# Designing a minibinder against a GAF domain-containing protein

The target is a GAF domain-containing protein from Bacillales.

Target sequence: MAIGDAKMLIELELLRSLTSSDFIALAPLQDHSGRVSWKYVLGNSNNRYQQMVIKIGVGLAGSALRLGRWVKLDDTHPKFSQERLQSPLMLAEQLQTAAVFPLMSNSSSQITGLLFIGKREQTRFEHYELLAVHDKIDTFASYLEENKGETAK

Starting binder sequence: SEERREFNEYMAERAREYFRMLARRARRSDASSEEARRSIREIAAKLYRVFRKHGFGPQFLRLYREYLRRQ

Predicted structure:
Amino acid sequence: MAIGDAKMLIELELLRSLTSSDFIALAPLQDHSGRVSWKYVLGNSNNRYQQMVIKIGVGLAGSALRLGRWVKLDDTHPKFSQERLQSPLMLAEQLQTAAVFPLMSNSSSQITGLLFIGKREQTRFEHYELLAVHDKIDTFASYLEENKGETAK
Amino acid sequence: SEERREFNEYMAERAREYFRMLARRARRSDASSEEARRSIREIAAKLYRVFRKHGFGPQFLRLYREYLRRQ
Repeated sequence: MAIGDAKMLIELELLRSLTSSDFIALAPLQDHSGRVSWKYVLGNSNNRYQQMVIKIGVGLAGSALRLGRWVKLDDTHPKFSQERLQSPLMLAEQLQTAAVFPLMSNSSSQITGLLFIGKREQTRFEHYELLAVHDKIDTFASYLEENKGETAK
Repeated sequence: SEERREFNEYMAERAREYFRMLARRARRSDASSEEARRSIREIAAKLYRVFRKHGFGPQFLRLYREYLRRQ
């Protein structure tokens, strides 16, 4: 495992604890050429995430990518059951709530990754938990930029 | 080893960053309240569990005590 991958997984572990998330995943996005998939995953109950490809507008993750901003799904949403059925990770991991956050490049203002958090038993994230993600967005974006440079050679 | 030394330095820097974050939150809230202090202790406990898992428990607690002294 590369040193950058280890740092990424530790930061994800810290955020998972701070948000009381059962499940956390991060997908690096590659410009036009790569399959977008969940590369860093903690708290998974199975390996179904390995078969998933993120597509714009499809599911909760695809909605975040299309809108260019974070989204959540919890039991306060009018179409909760319908939208949950369209989110492969929520189904595969039996999540009752989830939130997805785009990671932004500082230099290009382009989305360079997606961060996904979810809970199995609780039906909502608390405000302070969502703020913890906000405080860490730039850290994850920076690690994605560093990992891209390190894997180049 | 150099890898272990680099990792320990990384963990120390992460802990300091989290305590800087807690200090910023304390300044921006009505931090004199017992609720604010309890919230900070709960966050620190969650962080401690992860740092301890990676062999950084005593060092984390030392840095946390330093943070508390500055409050």

All structures here are predictions, and every effect on binding is computed from them rather than measured.

## The start of helix 1

Step 1 makes the change Tyr10→Val in the starting binder, which serves as the first template. The tyrosine lies against target Lys7 and Tyr143 and hydrogen-bonds to target Glu11 and Tyr143. The result is a predicted loss, so the template stays. Valine reaches only target Lys7. Elsewhere, binder Phe7 picks up target Ile3, while binder Lys46 loses a backbone hydrogen bond with target Ser17. A short, branched side chain probably cannot cover the surface that the ring does.

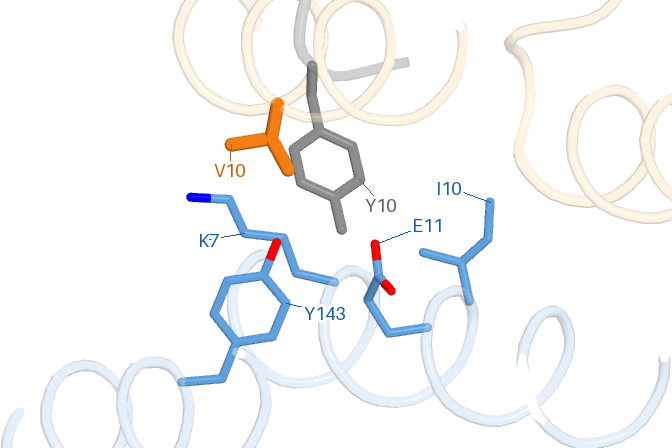
Tyr10→Val beside target Lys7, Ile10, Glu11 and Tyr143, with the old side chain in gray, the new one in orange and target residues in blue. The close-ups each come from a single predicted structure, whose polar contacts are dashed; some don't hold up in repeat predictions, and the text doesn't count them.

Step 2 tries Tyr10→Phe, removing the hydroxyl that bonds to target Glu11 and Tyr143. This design is predicted to bind more tightly and becomes the template. Phe10 rests against target Lys7 and Ile10. Read alongside the valine result, this suggests that the ring matters more than the hydrogen bonds, which may not repay the cost of taking a hydroxyl out of water.

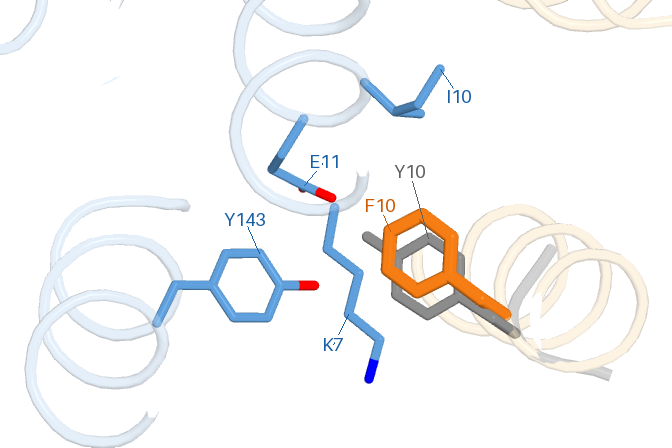
Tyr10→Phe with target Lys7, Ile10, Glu11 and Tyr143.

Step 3, Phe7→Tyr, adds a hydroxyl to a ring that leans on target Ile10. Predicted binding is essentially unchanged, and the template keeps Phe7. Tyrosine makes the same contact, so the hydroxyl seems to add nothing.

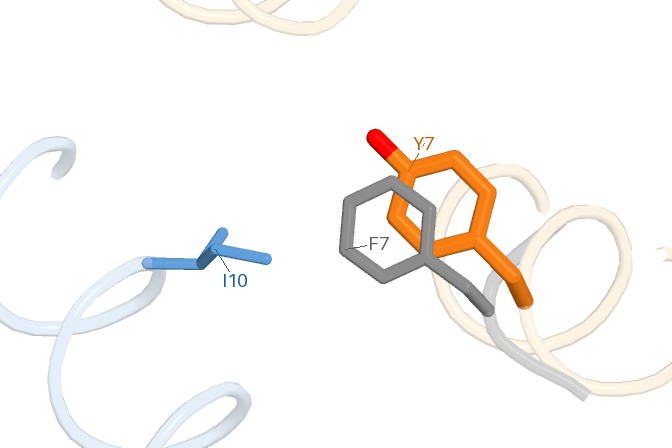
Phe7→Tyr next to target Ile10.

## Helix 2 and the far end of helix 1

Step 4 is Lys46→Tyr in helix 2. The lysine lies along target Ser17, shares a backbone hydrogen bond with it, and also bonds to target Ser20. The change is computed to be strongly unfavorable and is dropped. Tyrosine only grazes Ser17 and makes neither bond. Across the binder, Met21 gains contact with target Leu18 and Tyr18 parts from target Lys136. A rigid ring probably fits this small polar patch less well than a slender, flexible chain.

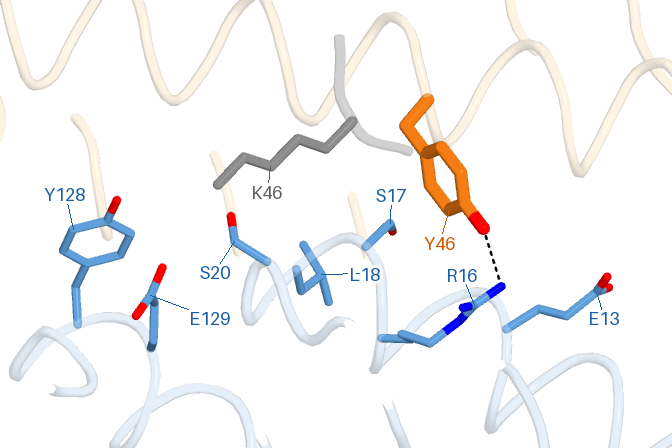
Lys46→Tyr among target residues including Arg16, Ser17, Leu18 and Ser20.

Step 5 tests His54→Tyr, where the histidine touches target Ile10 and hydrogen-bonds to target Glu13. The change is computed to be neutral, leaving the template as it is. Tyrosine keeps the Ile10 contact without the hydrogen bond, which suggests that either ring can serve and that this bond counts for little.

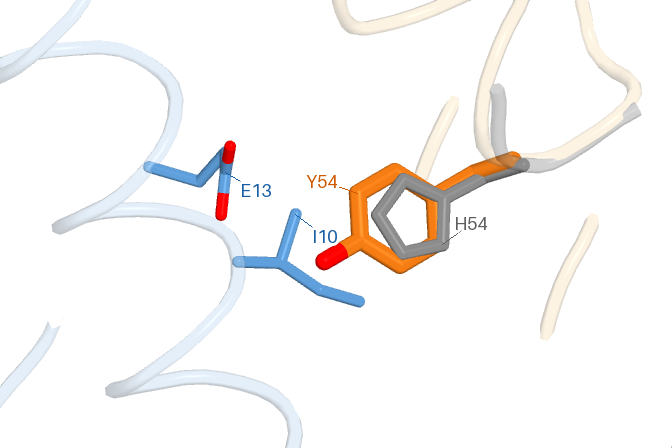
His54→Tyr with target Ile10 and Glu13.

Step 6 introduces Arg28→Leu at the far end of helix 1, where the arginine has no lasting contact with the target. The change is expected to enhance affinity and is carried forward. Leucine itself only brushes target Tyr128, but other contacts shift. Binder Arg25 trades its salt bridge with target Asp135 for contact with Tyr128, binder Met21 meets target Leu18, and binder Leu47 meets target Ser17. Binder Lys46 gives up its bond to target Ser20. The gain may owe more to this resettling than to the leucine's own contact.

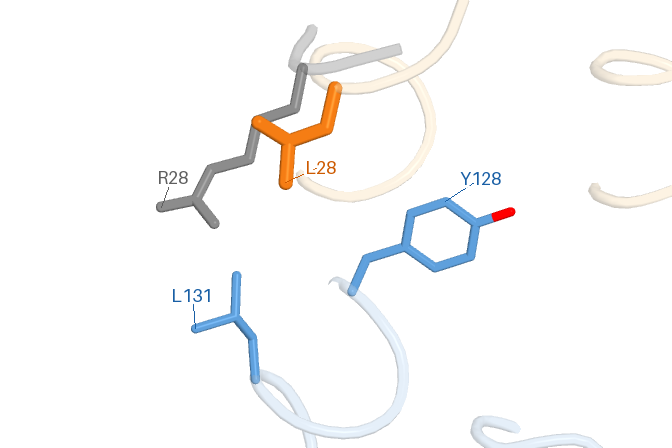
Arg28→Leu near target Tyr128 and Leu131, with the old binder superimposed on the new pose.

Step 7, Ile43→Val, shortens a helix 2 side chain that sits against target Leu18. Expected affinity stays about level, and the template retains Ile43. Valine still reaches Leu18, so the extra carbon appears dispensable.

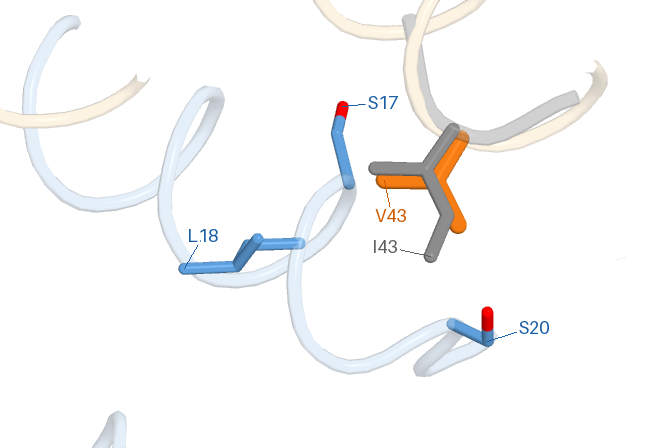
Ile43→Val beside target Ser17, Leu18 and Ser20.

## Around target Ile10, Leu14 and Leu18

Step 8 makes the change Tyr18→Arg in the middle of helix 1. The tyrosine hydrogen-bonds to target Glu11 and nestles among that residue and target Leu14, Leu18 and Lys136. A large predicted loss follows, and Tyr18 stays. Arginine forms a salt bridge with Glu11 and still touches both leucines, but it brings a positive charge close to Lys136. Binder Met21 loses contact with that lysine, while binder Leu47 gains target Leu18. Repulsion and the cost of burying a charge among leucines probably outweigh the salt bridge.

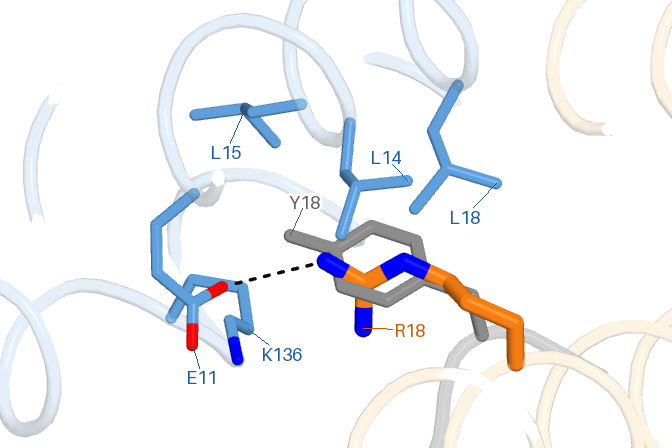
Tyr18→Arg with target Glu11, Leu14, Leu15, Leu18 and Lys136.

Step 9 repeats His54→Tyr, now on the template carrying Leu28. The histidine still contacts target Ile10 and bonds to target Glu13. There is again no clear predicted gain or loss, and the change is not adopted. This time tyrosine keeps both interactions, so it appears to match histidine with or without the hydrogen bond.

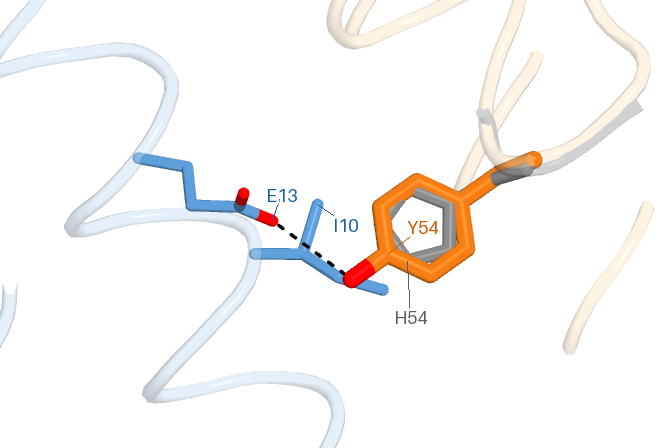
His54→Tyr alongside target Ile10 and Glu13.

Step 10 combines Arg14→Tyr, Leu22→Tyr, Val50→Lys and His54→Asn. In helix 1, Arg14 forms a salt bridge with target Glu11, touches target Leu14 and sits near the like charge of target Lys136, while Leu22 lightly contacts target Leu18. In helix 2, Val50 lies against target Glu13 and Leu14, and His54 engages target Ile10 and Glu13. The set is expected to reduce affinity sharply and is discarded. The binder can no longer be placed reliably, so there are no new contacts to read and no single change can be blamed. Removing the salt bridge and putting a charge against target Leu14 are both plausible contributors.

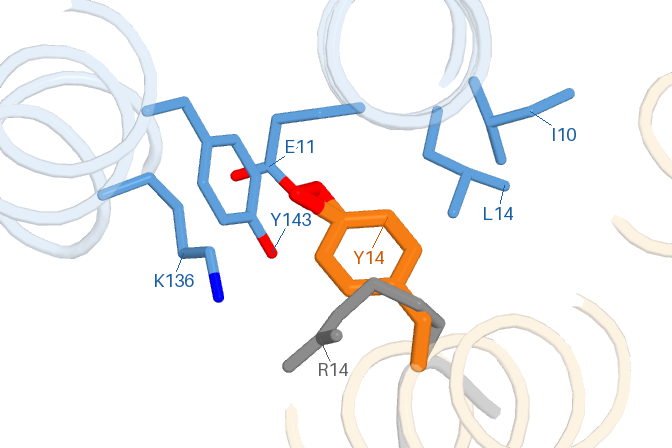
Arg14→Tyr with target Ile10, Glu11, Leu14, Lys136 and Tyr143.

Step 11 combines Met11→Leu, Met21→Leu, Ile43→Val and His54→Tyr. In helix 1, Met11 touches target Ile10, and Met21 touches target Leu18, Ala132 and Lys136. In helix 2, Ile43 meets target Leu18, and His54 engages target Ile10 and Glu13. Together the changes give a predicted gain, and all four enter the template. Leu21 keeps Leu18 and Lys136 but exchanges Ala132 for target Asp135, while the other three positions keep their partners. Leucine is less flexible than methionine and may cost less to hold in place. Val43 and Tyr54 are each neutral alone, which hints at the leucines, but this step cannot assign the credit.

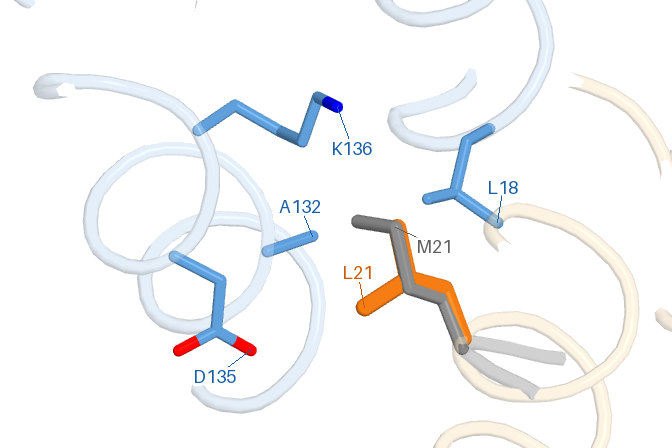
Met21→Leu with target Leu18, Ala132, Asp135 and Lys136.

Step 12 is Lys53→Arg, at a helix 2 residue that forms a salt bridge with target Glu13. The design is predicted to bind about as well as the template, which keeps Lys53. Arginine makes the same bridge, so either positive side chain seems adequate.

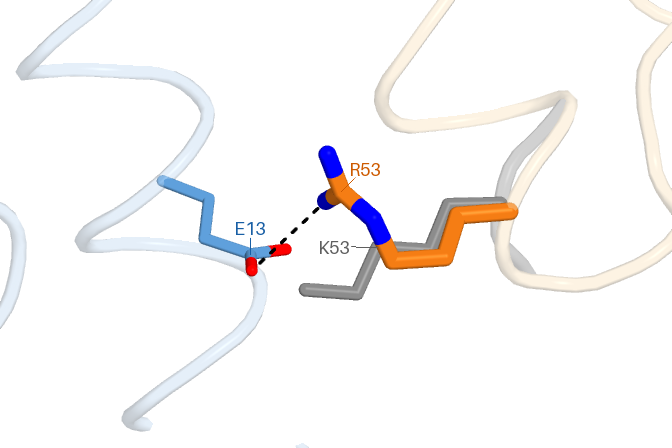
Lys53→Arg opposite target Glu13.

Step 13 brings together Phe7→Tyr, Phe10→Met, Val43→Ala and Val50→Glu. Both phenylalanines touch target Ile10, and in this template Phe10 also reaches target Lys7 and Tyr143. Binder Val43 meets target Leu18, and binder Val50 covers target Glu13 and Leu14. The combination is computed to be highly unfavorable and is set aside. No dependable bound arrangement emerges, so the cause is uncertain. The changes remove a ring, trim a nonpolar contact and put a negative charge near target Glu13, any of which could hurt. Only Phe7→Tyr has been tried alone, with a neutral result.

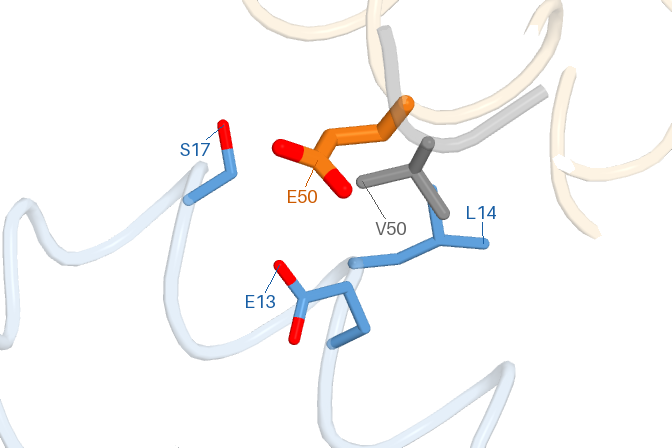
Val50→Glu beside target Glu13, Leu14 and Ser17.

## The loop and the second half of helix 1

Step 14 places Ser32→Pro in the loop between the binder's helices, where serine makes no persistent target contact. The computed effect is neutral, and Ser32 remains. Proline also stays clear of the target, and the loop apparently tolerates its stiffer backbone.

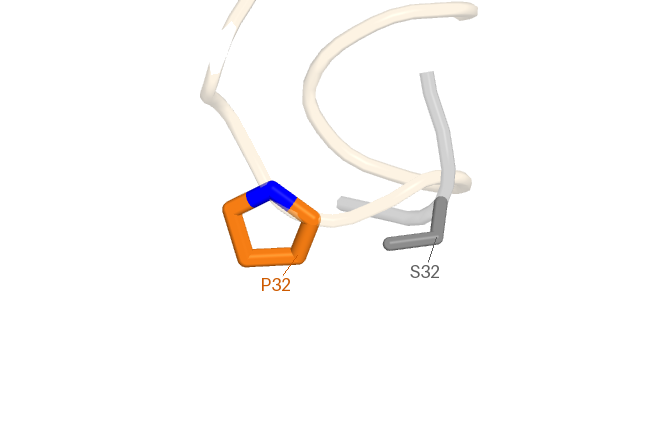
Ser32→Pro, with the old binder superimposed on the new pose and no target residue near enough to draw.

Step 15 tests Leu22→Ala, at a helix 1 residue that only skims target Leu18. The design is predicted to bind much more weakly, so the template keeps Leu22. Alanine has no stable target contact, and the losses spread along the helix. Binder Leu11 leaves target Ile10, binder Leu21 leaves target Leu18, and binder Arg25 loses a hydrogen bond to the Leu18 backbone. The leucine's own light contact does not explain so large an effect; it probably supports the packing that holds helix 1 in position.

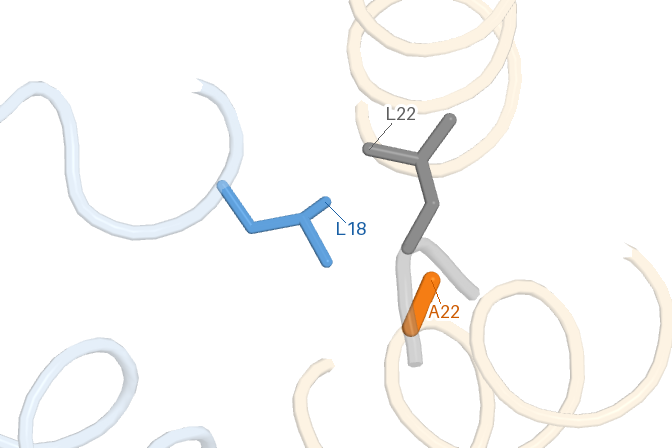
Leu22→Ala near target Leu18.

Step 16 combines Glu17→Gly, Arg24→Lys, Arg25→Tyr and Leu47→Lys. Binder Glu17 and Arg24 form salt bridges with target Lys136 and Asp135, respectively. Binder Arg25 bonds to the backbone of target Leu18, lies against target Tyr128 and pairs with target Glu129. Leu47, in helix 2, touches target Leu14 and Ser17. The predicted loss is large, and the template stands. The modelled binder finds no convincing position on the target, and the effects cannot be separated. Glycine may loosen the helix, the changes at 17 and 25 remove paired charges, and Lys47 puts a charge at a nonpolar contact.

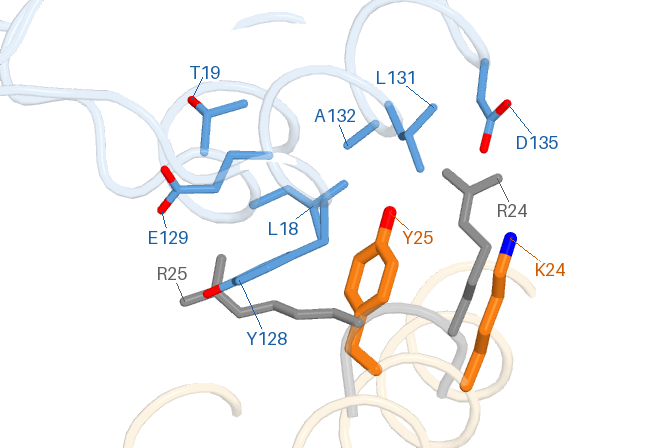
Arg25→Tyr and Arg24→Lys among target residues including Leu18, Tyr128, Glu129 and Asp135.

## The whole interface

The best design is the template from step 11, carrying Tyr10→Phe, Met11→Leu, Met21→Leu, Arg28→Leu, Ile43→Val and His54→Tyr. It shows a large predicted gain over the starting binder, and its interface is modelled with confidence.

Final binder sequence: SEERREFNEFLAERAREYFRLLARRARLSDASSEEARRSIREVAAKLYRVFRKYGFGPQFLRLYREYLRRQ

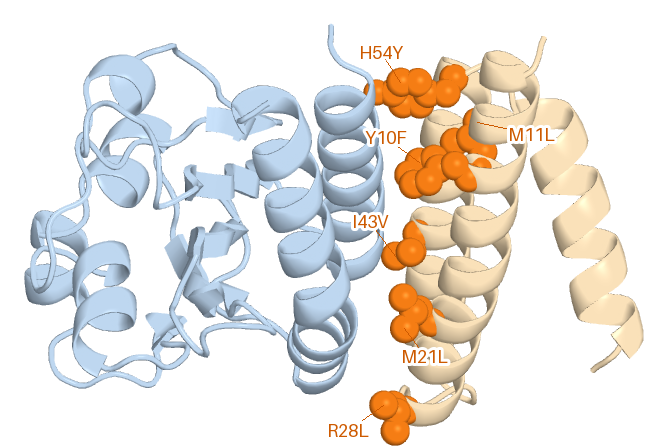
The final complex, with the target in pale blue, the binder in pale orange and side chains that differ from the start as orange spheres.

The predictions favor a binder that covers the target's nonpolar stripe of Ile10, Leu14 and Leu18 with rings and aliphatic side chains. Binder Phe7, Phe10, Leu11 and Tyr54 surround target Ile10. Binder Tyr18, Leu47, Val50 and Phe51 cover target Leu14, while binder Tyr18, Leu21 and Val43 meet target Leu18. On the binder, position 10 does best with phenylalanine, and leucine is favored at 22 and 28 despite modest direct contact. Positions 7, 43, 53 and 54 accept the similar side chains tried.

Around the stripe, the favored design pairs opposite charges: binder Arg14 with target Glu11, and likewise Lys53 with Glu13, Glu17 with Lys136, Arg24 with Asp135 and Arg25 with Glu129, although no step isolates the worth of any pair.

The predictions argue against a small side chain at binder position 10 or 22, arginine in place of Tyr18, and a bulky ring in place of Lys46. Charges at binder positions 47 and 50 also look risky, though that evidence comes only from combined changes.